# Fitting an antibody to a SocA-like Panacea domain

A tryptophan on one of the target's helices offered an antibody both a broad ring to rest against and a nitrogen able to donate a hydrogen bond. It belonged to the antitoxin SocA-like Panacea domain-containing protein from Fusobacterium.

Target sequence: MFDAVQLAWFILRRCANSGTPISNLQLQKMLYFLQRANLQRENEALFFQNIRAWQFGPVVREVYYTFSVFSSLKIIPEDSDPNPVDIILEPFLLEEIDRRSTQRPWDLVDETHQKGGAWDIIFRDGLGNDKIIPLELIRNDG

Starting antibody Fv: VH: QVQLVQSGAEVKKPGASVKVSCKAFGYTFTYFSIHWVRQAPGQGLEWVGWINTKNGVTNYAQKFQGRVTMTRDTSISTAYMELSRLRSDDTAVYYCARIGIFIPGFAIWGQGTMVTVSS VL: DIQMTQSPSSVSASVGDRVTIACRASESVDRDLNWYQQRPGKAPQLLIYAASILQSGVPSRFSGSGSGTDFTLTINSLQPEDFATYYCQQSYGRKYTFGGGTKLEIK

Predicted complex (target, then binder):
Amino acid sequence: MFDAVQLAWFILRRCANSGTPISNLQLQKMLYFLQRANLQRENEALFFQNIRAWQFGPVVREVYYTFSVFSSLKIIPEDSDPNPVDIILEPFLLEEIDRRSTQRPWDLVDETHQKGGAWDIIFRDGLGNDKIIPLELIRNDG
Amino acid sequence: QVQLVQSGAEVKKPGASVKVSCKAFGYTFTYFSIHWVRQAPGQGLEWVGWINTKNGVTNYAQKFQGRVTMTRDTSISTAYMELSRLRSDDTAVYYCARIGIFIPGFAIWGQGTMVTVSS
Amino acid sequence: DIQMTQSPSSVSASVGDRVTIACRASESVDRDLNWYQQRPGKAPQLLIYAASILQSGVPSRFSGSGSGTDFTLTINSLQPEDFATYYCQQSYGRKYTFGGGTKLEIK
Repeated sequence: MFDAVQLAWFILRRCANSGTPISNLQLQKMLYFLQRANLQRENEALFFQNIRAWQFGPVVREVYYTFSVFSSLKIIPEDSDPNPVDIILEPFLLEEIDRRSTQRPWDLVDETHQKGGAWDIIFRDGLGNDKIIPLELIRNDG
Repeated sequence: QVQLVQSGAEVKKPGASVKVSCKAFGYTFTYFSIHWVRQAPGQGLEWVGWINTKNGVTNYAQKFQGRVTMTRDTSISTAYMELSRLRSDDTAVYYCARIGIFIPGFAIWGQGTMVTVSS
Repeated sequence: DIQMTQSPSSVSASVGDRVTIACRASESVDRDLNWYQQRPGKAPQLLIYAASILQSGVPSRFSGSGSGTDFTLTINSLQPEDFATYYCQQSYGRKYTFGGGTKLEIK
């Protein structure tokens, strides 16, 4: 089980090196989809931070505030930024990263907003803002 | 109360430099970048660039590359924009701005700093 | 750089009218399009972000629509305080750009 901030740096470097850098908004959706894929395939959480329901979909708060400084810009890590070389992901997670990095940002958001999905159940049109999305709901999503 | 407060108006001669400050209040300064936007009299808005307040990395609009320098001092929550080799067409109001939390747009603006370049 | 083109550059209208302002991007910006209102002598104010979402405190007579390259700002039933200059702005690219502005004047 990884630290989501370290995993975020891994994802950002992979996307930038592949020529498809992503924004903070895309990163939050990416973390959601990776957590879901790992819960469904391995029955284990990929990272230990909570995912919360915000207006634009699932968010890991710690990751949001780490990268909020980039505003809406695509994030290209510098050489001085963390490089978590000890993170090794299974092929199905790497495929998820690569596929999702080419999707339109708002299409990622729309997918997390599906009626009756994990985010929708918790967010409840704003009544559940910033509430934790339980892992069981995430595993059963989609 | 989230607020950006800028330094006062400047009058400069062509060829000089100007340095405008933008002090942040009411939030953690290093959590959000500072953008700079200018507006010449009677003209539209023009993005100048931004600075990552956490690590100091900058990105400038091409027309300002080589003449603008953006810096910050995290100890006093203040960003700076310096424009060198001033020309009369640099006369403008210079704004600092920040995005809102979960809002991908400039929700927070400074009051503006008038910079006048005349001989 | 992504170029933003607004039209018209100015429009005259009366209180109560419906006004539509267009904004076109030189390449797709998805929904990363913001609208600002600027009253004379004041800093710009965010009206709409993500193409269609109203900023807190903005009256419901304002609406935005569009995705990709073509966007519109619509003001239903104009009020006296709506006479201002309006700017679109893309936040999709690595460098931001504004449209040239549309001045809304009282007829």

Residues are numbered sequentially along each chain, rather than by an antibody convention. The light chain met that tryptophan, Trp106, and the target's charged Arg104 and Asp110, while the heavy chain lay mainly along the target's Tyr64 to Leu73. All structures here were predicted, and every binding outcome was computed from their interfaces rather than measured.

## The Val69 surface and the charges around Trp106

The first variant changed heavy-chain serine 33 to arginine and light-chain aspartate 30 to glycine. The serine had rested on target Val69 and hydrogen-bonded to its backbone and to Ser71; the aspartate had formed a salt bridge with target Arg104. Binding was predicted to be far weaker than at the start. No reliable complex emerged, so neither crowding by arginine nor loss of the charge pair could be singled out.

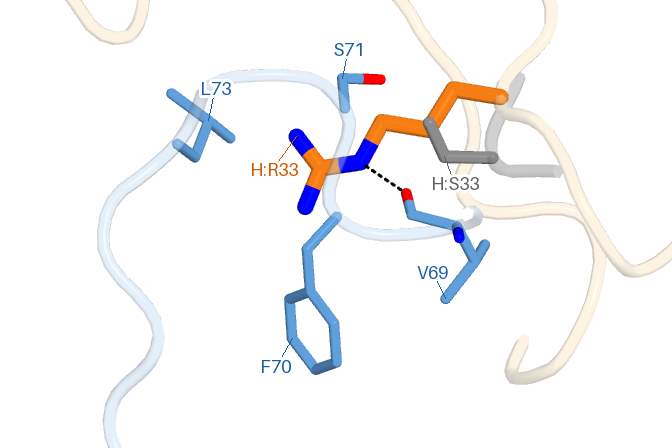
Heavy-chain serine 33 (gray) to arginine (orange), with target Val69, Phe70, Ser71 and Leu73 in blue. Only one of the repeated predictions is pictured each time, with dashes for its possible hydrogen bonds; the text counts only contacts that most of the models share.

Light-chain aspartate 30 to tyrosine replaced the partner of target Arg104 alone. The predicted effect was strongly negative. The antibody could not be placed with confidence, but exchanging a carboxylate for a bulky neutral ring plausibly cost a useful attraction.

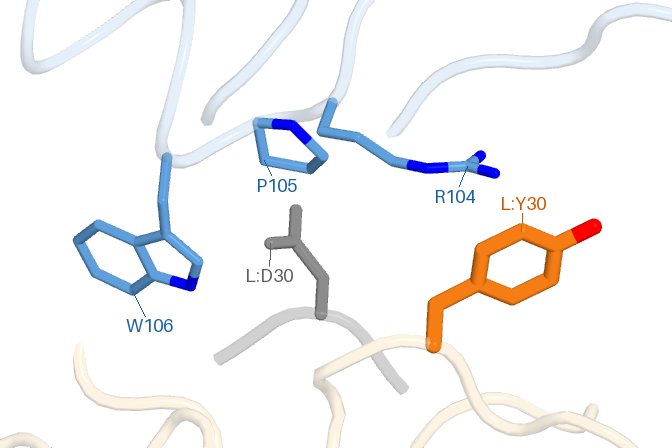
Light-chain aspartate 30 to tyrosine, beside target Arg104, Pro105 and Trp106.

Heavy-chain serine 33 to valine revisited the contact with target Val69 and Ser71. This variant was predicted to bind more weakly than the start. Valine still touched Val69 but made neither hydrogen bond, and light-chain Tyr96 lost its bond to target Ser72. A branched side chain may have been too bulky here.

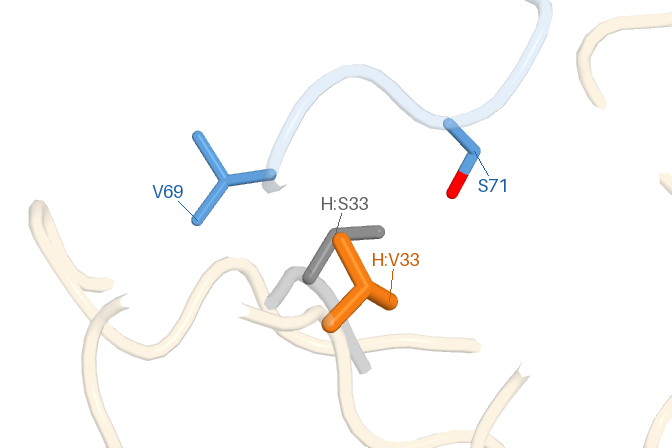
Heavy-chain serine 33 to valine, near target Val69 and Ser71.

Next came light-chain arginine 31 to isoleucine with light-chain isoleucine 53 to phenylalanine. The arginine had lain against target Trp106 and formed a salt bridge with Asp110, while the isoleucine had touched target Phe56. The pair was expected to hurt greatly. No dependable structure resulted; losing the salt bridge was one possible cause, and the added ring another.

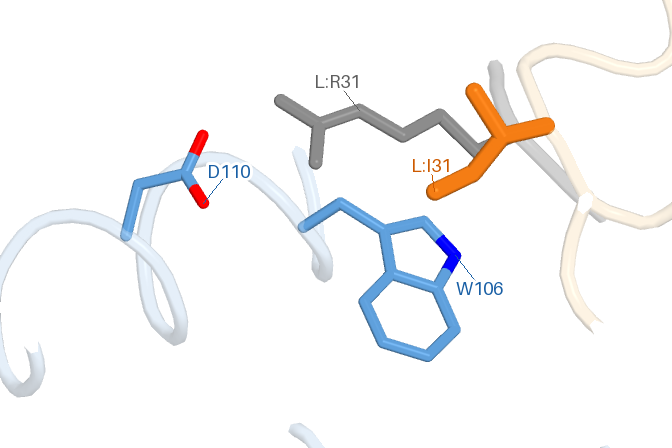
Light-chain arginine 31 to isoleucine, with target Trp106 and Asp110.

Another variant combined heavy-chain isoleucine 99 to phenylalanine, at a contact with target Ser71, and light-chain arginine 31 to glycine, opposite target Trp106 and Asp110. It was predicted to bind far more weakly, leaving the start as the best design so far. Its binding geometry was uncertain. Both variants lacking this arginine had fared badly, suggesting that it mattered, although neither isolated it.

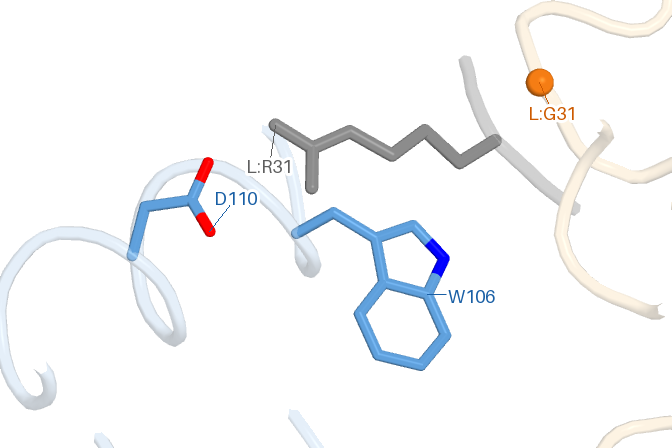
Light-chain arginine 31 to glycine, with target Trp106 and Asp110.

## From the Trp54 loop to Ser72

Heavy-chain phenylalanine 102 to methionine altered a CDR-H3 residue that had packed against target Trp54 and Tyr64, with a backbone hydrogen bond to the latter. The substitution was predicted to be helpful and was carried forward. Methionine retained only the Trp54 contact in this model, so the contacts did not explain the gain. Its flexible side chain may have fitted more easily than a rigid ring.

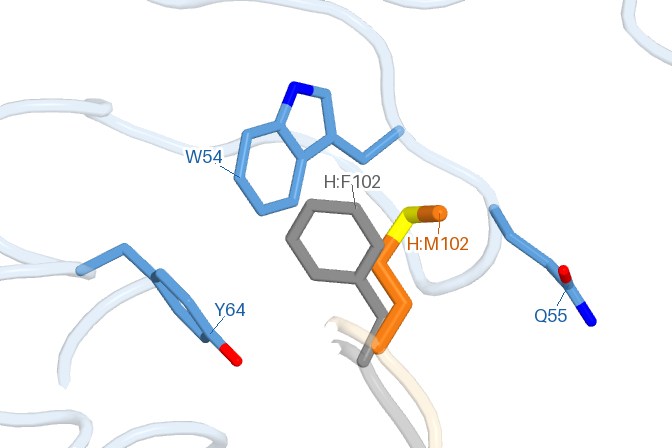
Heavy-chain phenylalanine 102 to methionine, among target Trp54, Gln55 and Tyr64.

On that background, heavy-chain asparagine 52 to tyrosine enlarged a CDR-H2 residue resting on target Val69. The predicted effect was large and negative. Tyrosine reached Phe70 as well as Val69, but hydrogen bonds disappeared between heavy-chain His35 and target Ser71, and between light-chain Tyr49 and target Gln55. The ring probably gained its extra contact by disturbing the wider fit.

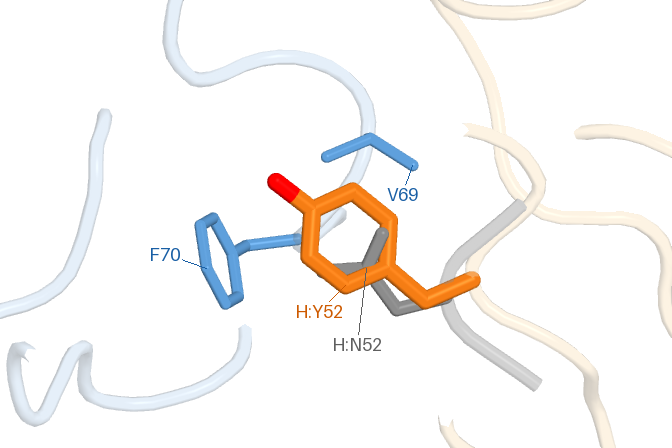
Heavy-chain asparagine 52 to tyrosine, beside target Val69 and Phe70.

Two heavy-chain substitutions followed together: serine 33 to alanine and proline 104 to leucine. The serine had hydrogen-bonded to target Val69 and Ser71, whereas the proline had only grazed target Phe56. The variant was predicted to bind more tightly and became the best design so far. Alanine scarcely met the serine's partners, but leucine settled against target Ser71 and Ser72. Light-chain Ala50 and Arg94 gained contacts with target Phe56 and Leu73, respectively, while light-chain Tyr49 lost its bond to target Gln55. Better packing may have outweighed the missing hydrogen bonds, though neither substitution could be credited alone.

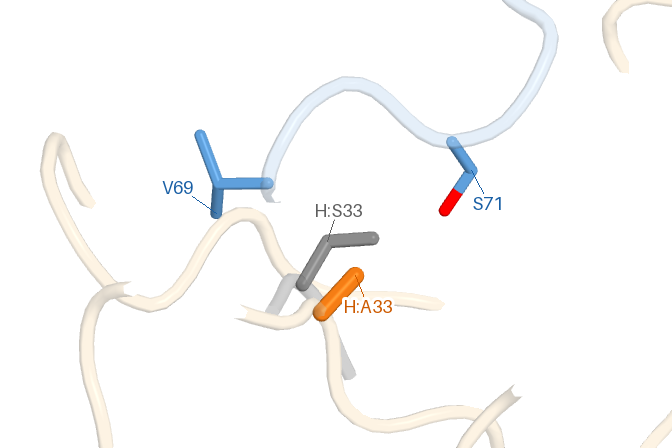
Heavy-chain serine 33 to alanine, near target Val69 and Ser71.

Light-chain isoleucine 53 to alanine shortened a CDR-L2 side chain that had leaned on target Phe56. This was expected to help, and it too was retained. Alanine only brushed Gln55 and Phe56, but light-chain Tyr49 now packed against target Gln55 and recovered its hydrogen bond there. Trimming one residue apparently let a neighbor sit better.

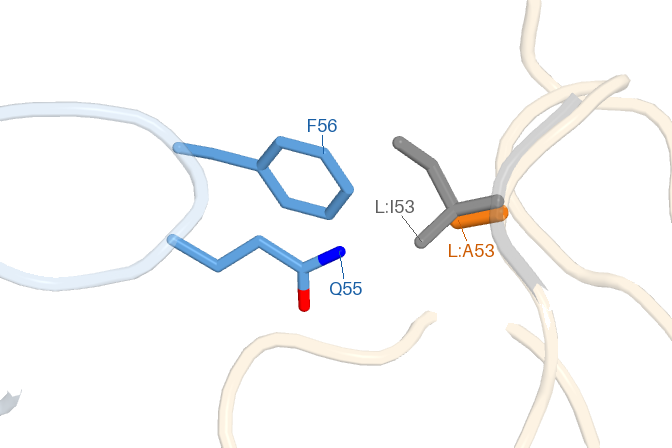
Light-chain isoleucine 53 to alanine, with target Gln55 and Phe56.

## The heavy-chain face from Tyr64 to Leu73

Heavy-chain tryptophan 50 to tyrosine exchanged the ring lying against target Leu73. It was predicted to be harmless but no improvement on the best design so far, and was not kept. Tyrosine preserved the contact, suggesting that either aromatic ring could cover the leucine.

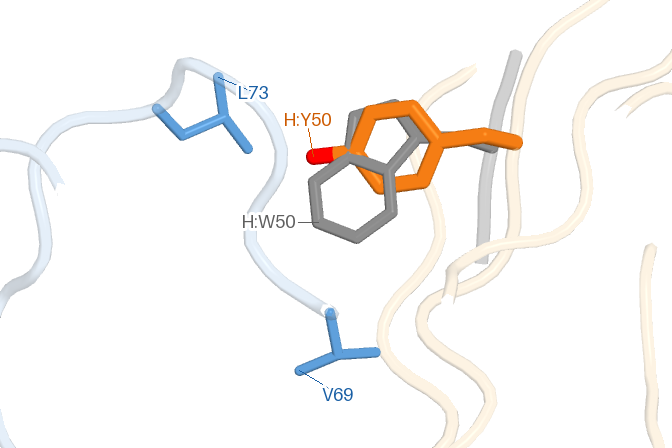
Heavy-chain tryptophan 50 to tyrosine, near target Val69 and Leu73.

Heavy-chain phenylalanine 32 to serine removed a CDR-H1 ring that had pressed on target Ser68. The substitution was predicted to be harmful. Serine hardly reached Ser68 or Val69, and contacts were lost between heavy-chain Leu104 and target Ser71, and between light-chain Arg94 and target Leu73. Bulk here may have supported the surrounding loops.

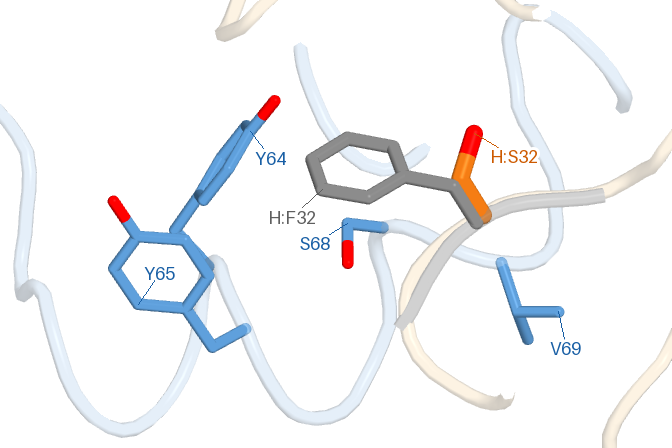
Heavy-chain phenylalanine 32 to serine, with target Tyr64, Tyr65, Ser68 and Val69.

Heavy-chain lysine 54 to methionine took the charge from a residue touching target Val69. Predicted binding was about the same, so lysine stayed. Methionine contacted both Val69 and Phe70, which suggested that neither the charge nor the extra reach counted for much.

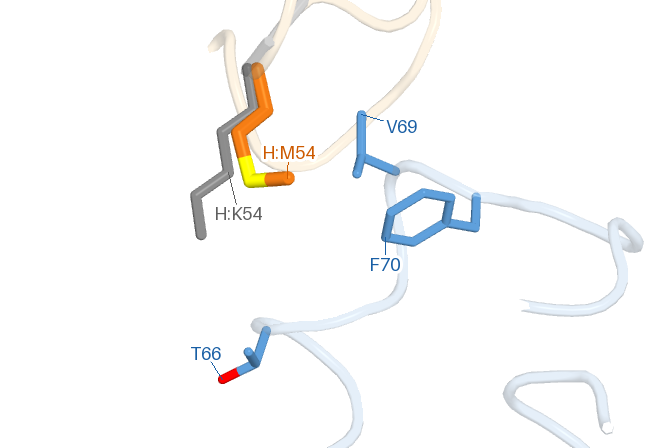
Heavy-chain lysine 54 to methionine, beside target Thr66, Val69 and Phe70.

Heavy-chain phenylalanine 32 to methionine was paired with heavy-chain histidine 35 to tyrosine. In the best design so far, the phenylalanine met target Ser68 and the histidine just skimmed target Ser71. The predicted effect was roughly neutral, and neither was adopted. Methionine kept the Ser68 contact, and tyrosine hydrogen-bonded to Ser71. A sizeable nonpolar residue may have sufficed at position 32, although the substitutions could have offset each other.

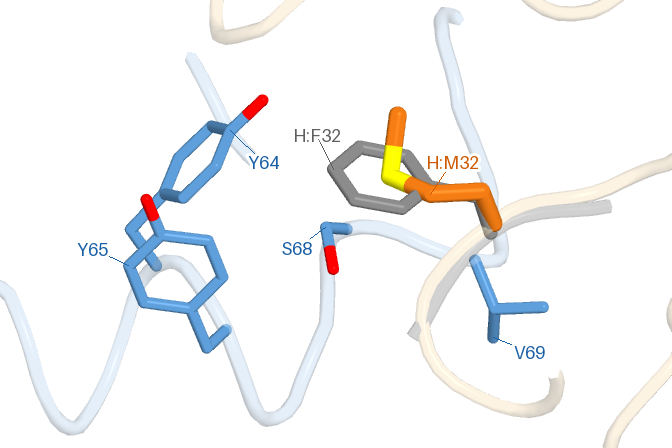
Heavy-chain phenylalanine 32 to methionine, with target Tyr64, Tyr65, Ser68 and Val69.

Heavy-chain tyrosine 31 to arginine changed a residue that had rested on target Tyr65 and used its backbone to hydrogen-bond with target Ser68 and Val69. It was expected neither to help nor to hurt, and tyrosine remained. Arginine preserved all these interactions, probably because its long side chain could also pack and the bonds needed only the backbone.

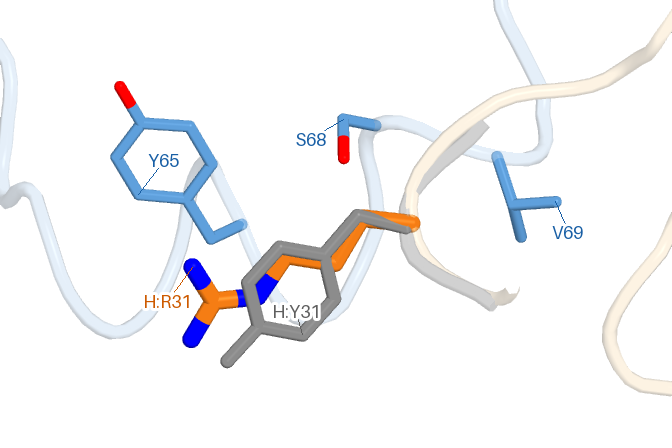
Heavy-chain tyrosine 31 to arginine, near target Tyr65, Ser68 and Val69.

Heavy-chain tyrosine 31 to phenylalanine, at those same contacts, was combined with heavy-chain isoleucine 101 to tyrosine, where isoleucine had touched target Trp54 and Tyr64. This variant was predicted to bind more weakly. Both positions kept their contacts, and the new tyrosine added packing and a hydrogen bond with target Tyr65. However, heavy-chain Met102 lost the packing it had by then regained on target Tyr64, and heavy-chain Leu104 came away from target Ser71. The larger residue at 101 may have displaced its CDR-H3 neighbors, though it was not tested alone.

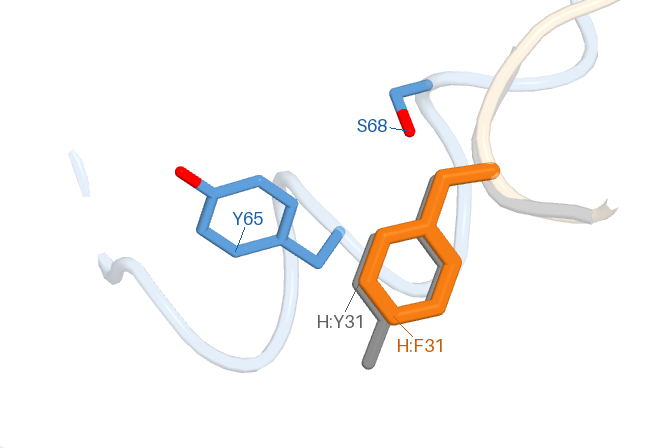
Heavy-chain tyrosine 31 to phenylalanine, beside target Tyr65 and Ser68.

## The whole interface

The best design overall carried heavy-chain serine 33 to alanine, phenylalanine 102 to methionine and proline 104 to leucine, together with light-chain isoleucine 53 to alanine. It was predicted to bind far more tightly than the start, with a confidently modelled interface.

Final sequence: VH: QVQLVQSGAEVKKPGASVKVSCKAFGYTFTYFAIHWVRQAPGQGLEWVGWINTKNGVTNYAQKFQGRVTMTRDTSISTAYMELSRLRSDDTAVYYCARIGIMILGFAIWGQGTMVTVSS VL: DIQMTQSPSSVSASVGDRVTIACRASESVDRDLNWYQQRPGKAPQLLIYAASALQSGVPSRFSGSGSGTDFTLTINSLQPEDFATYYCQQSYGRKYTFGGGTKLEIK

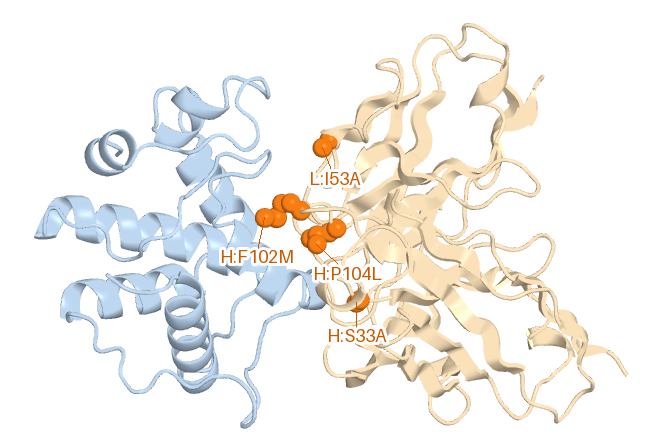
The final complex, with the target pale blue, the antibody pale orange and side chains differing from the start as orange spheres.

Around target Trp106, the predictions favored complementary charges: light-chain Asp30 opposite target Arg104, and light-chain Arg31 opposite target Asp110. Light-chain Ala50 packed on the tryptophan and Asp32 hydrogen-bonded to it. Near target Gln55 and Phe56, a small light-chain residue 53 beside Tyr49 was preferred.

On the heavy chain, they favored nonpolar, non-aromatic side chains in CDR-H3: Ile101 and Met102 against target Trp54 and Tyr64, and Ile99 and Leu104 at the target's Ser71 loop. Heavy-chain position 33 suited a small residue and position 32 a substantial hydrophobic one, while 31, 50 and 54 each tolerated a replacement that preserved its contacts.

The changes to avoid, by these predictions, were removing the light-chain salt bridges, shrinking heavy-chain residue 32 to serine, and adding bulk at heavy-chain 33, 52 or possibly 101, even when the larger side chain made new contacts of its own.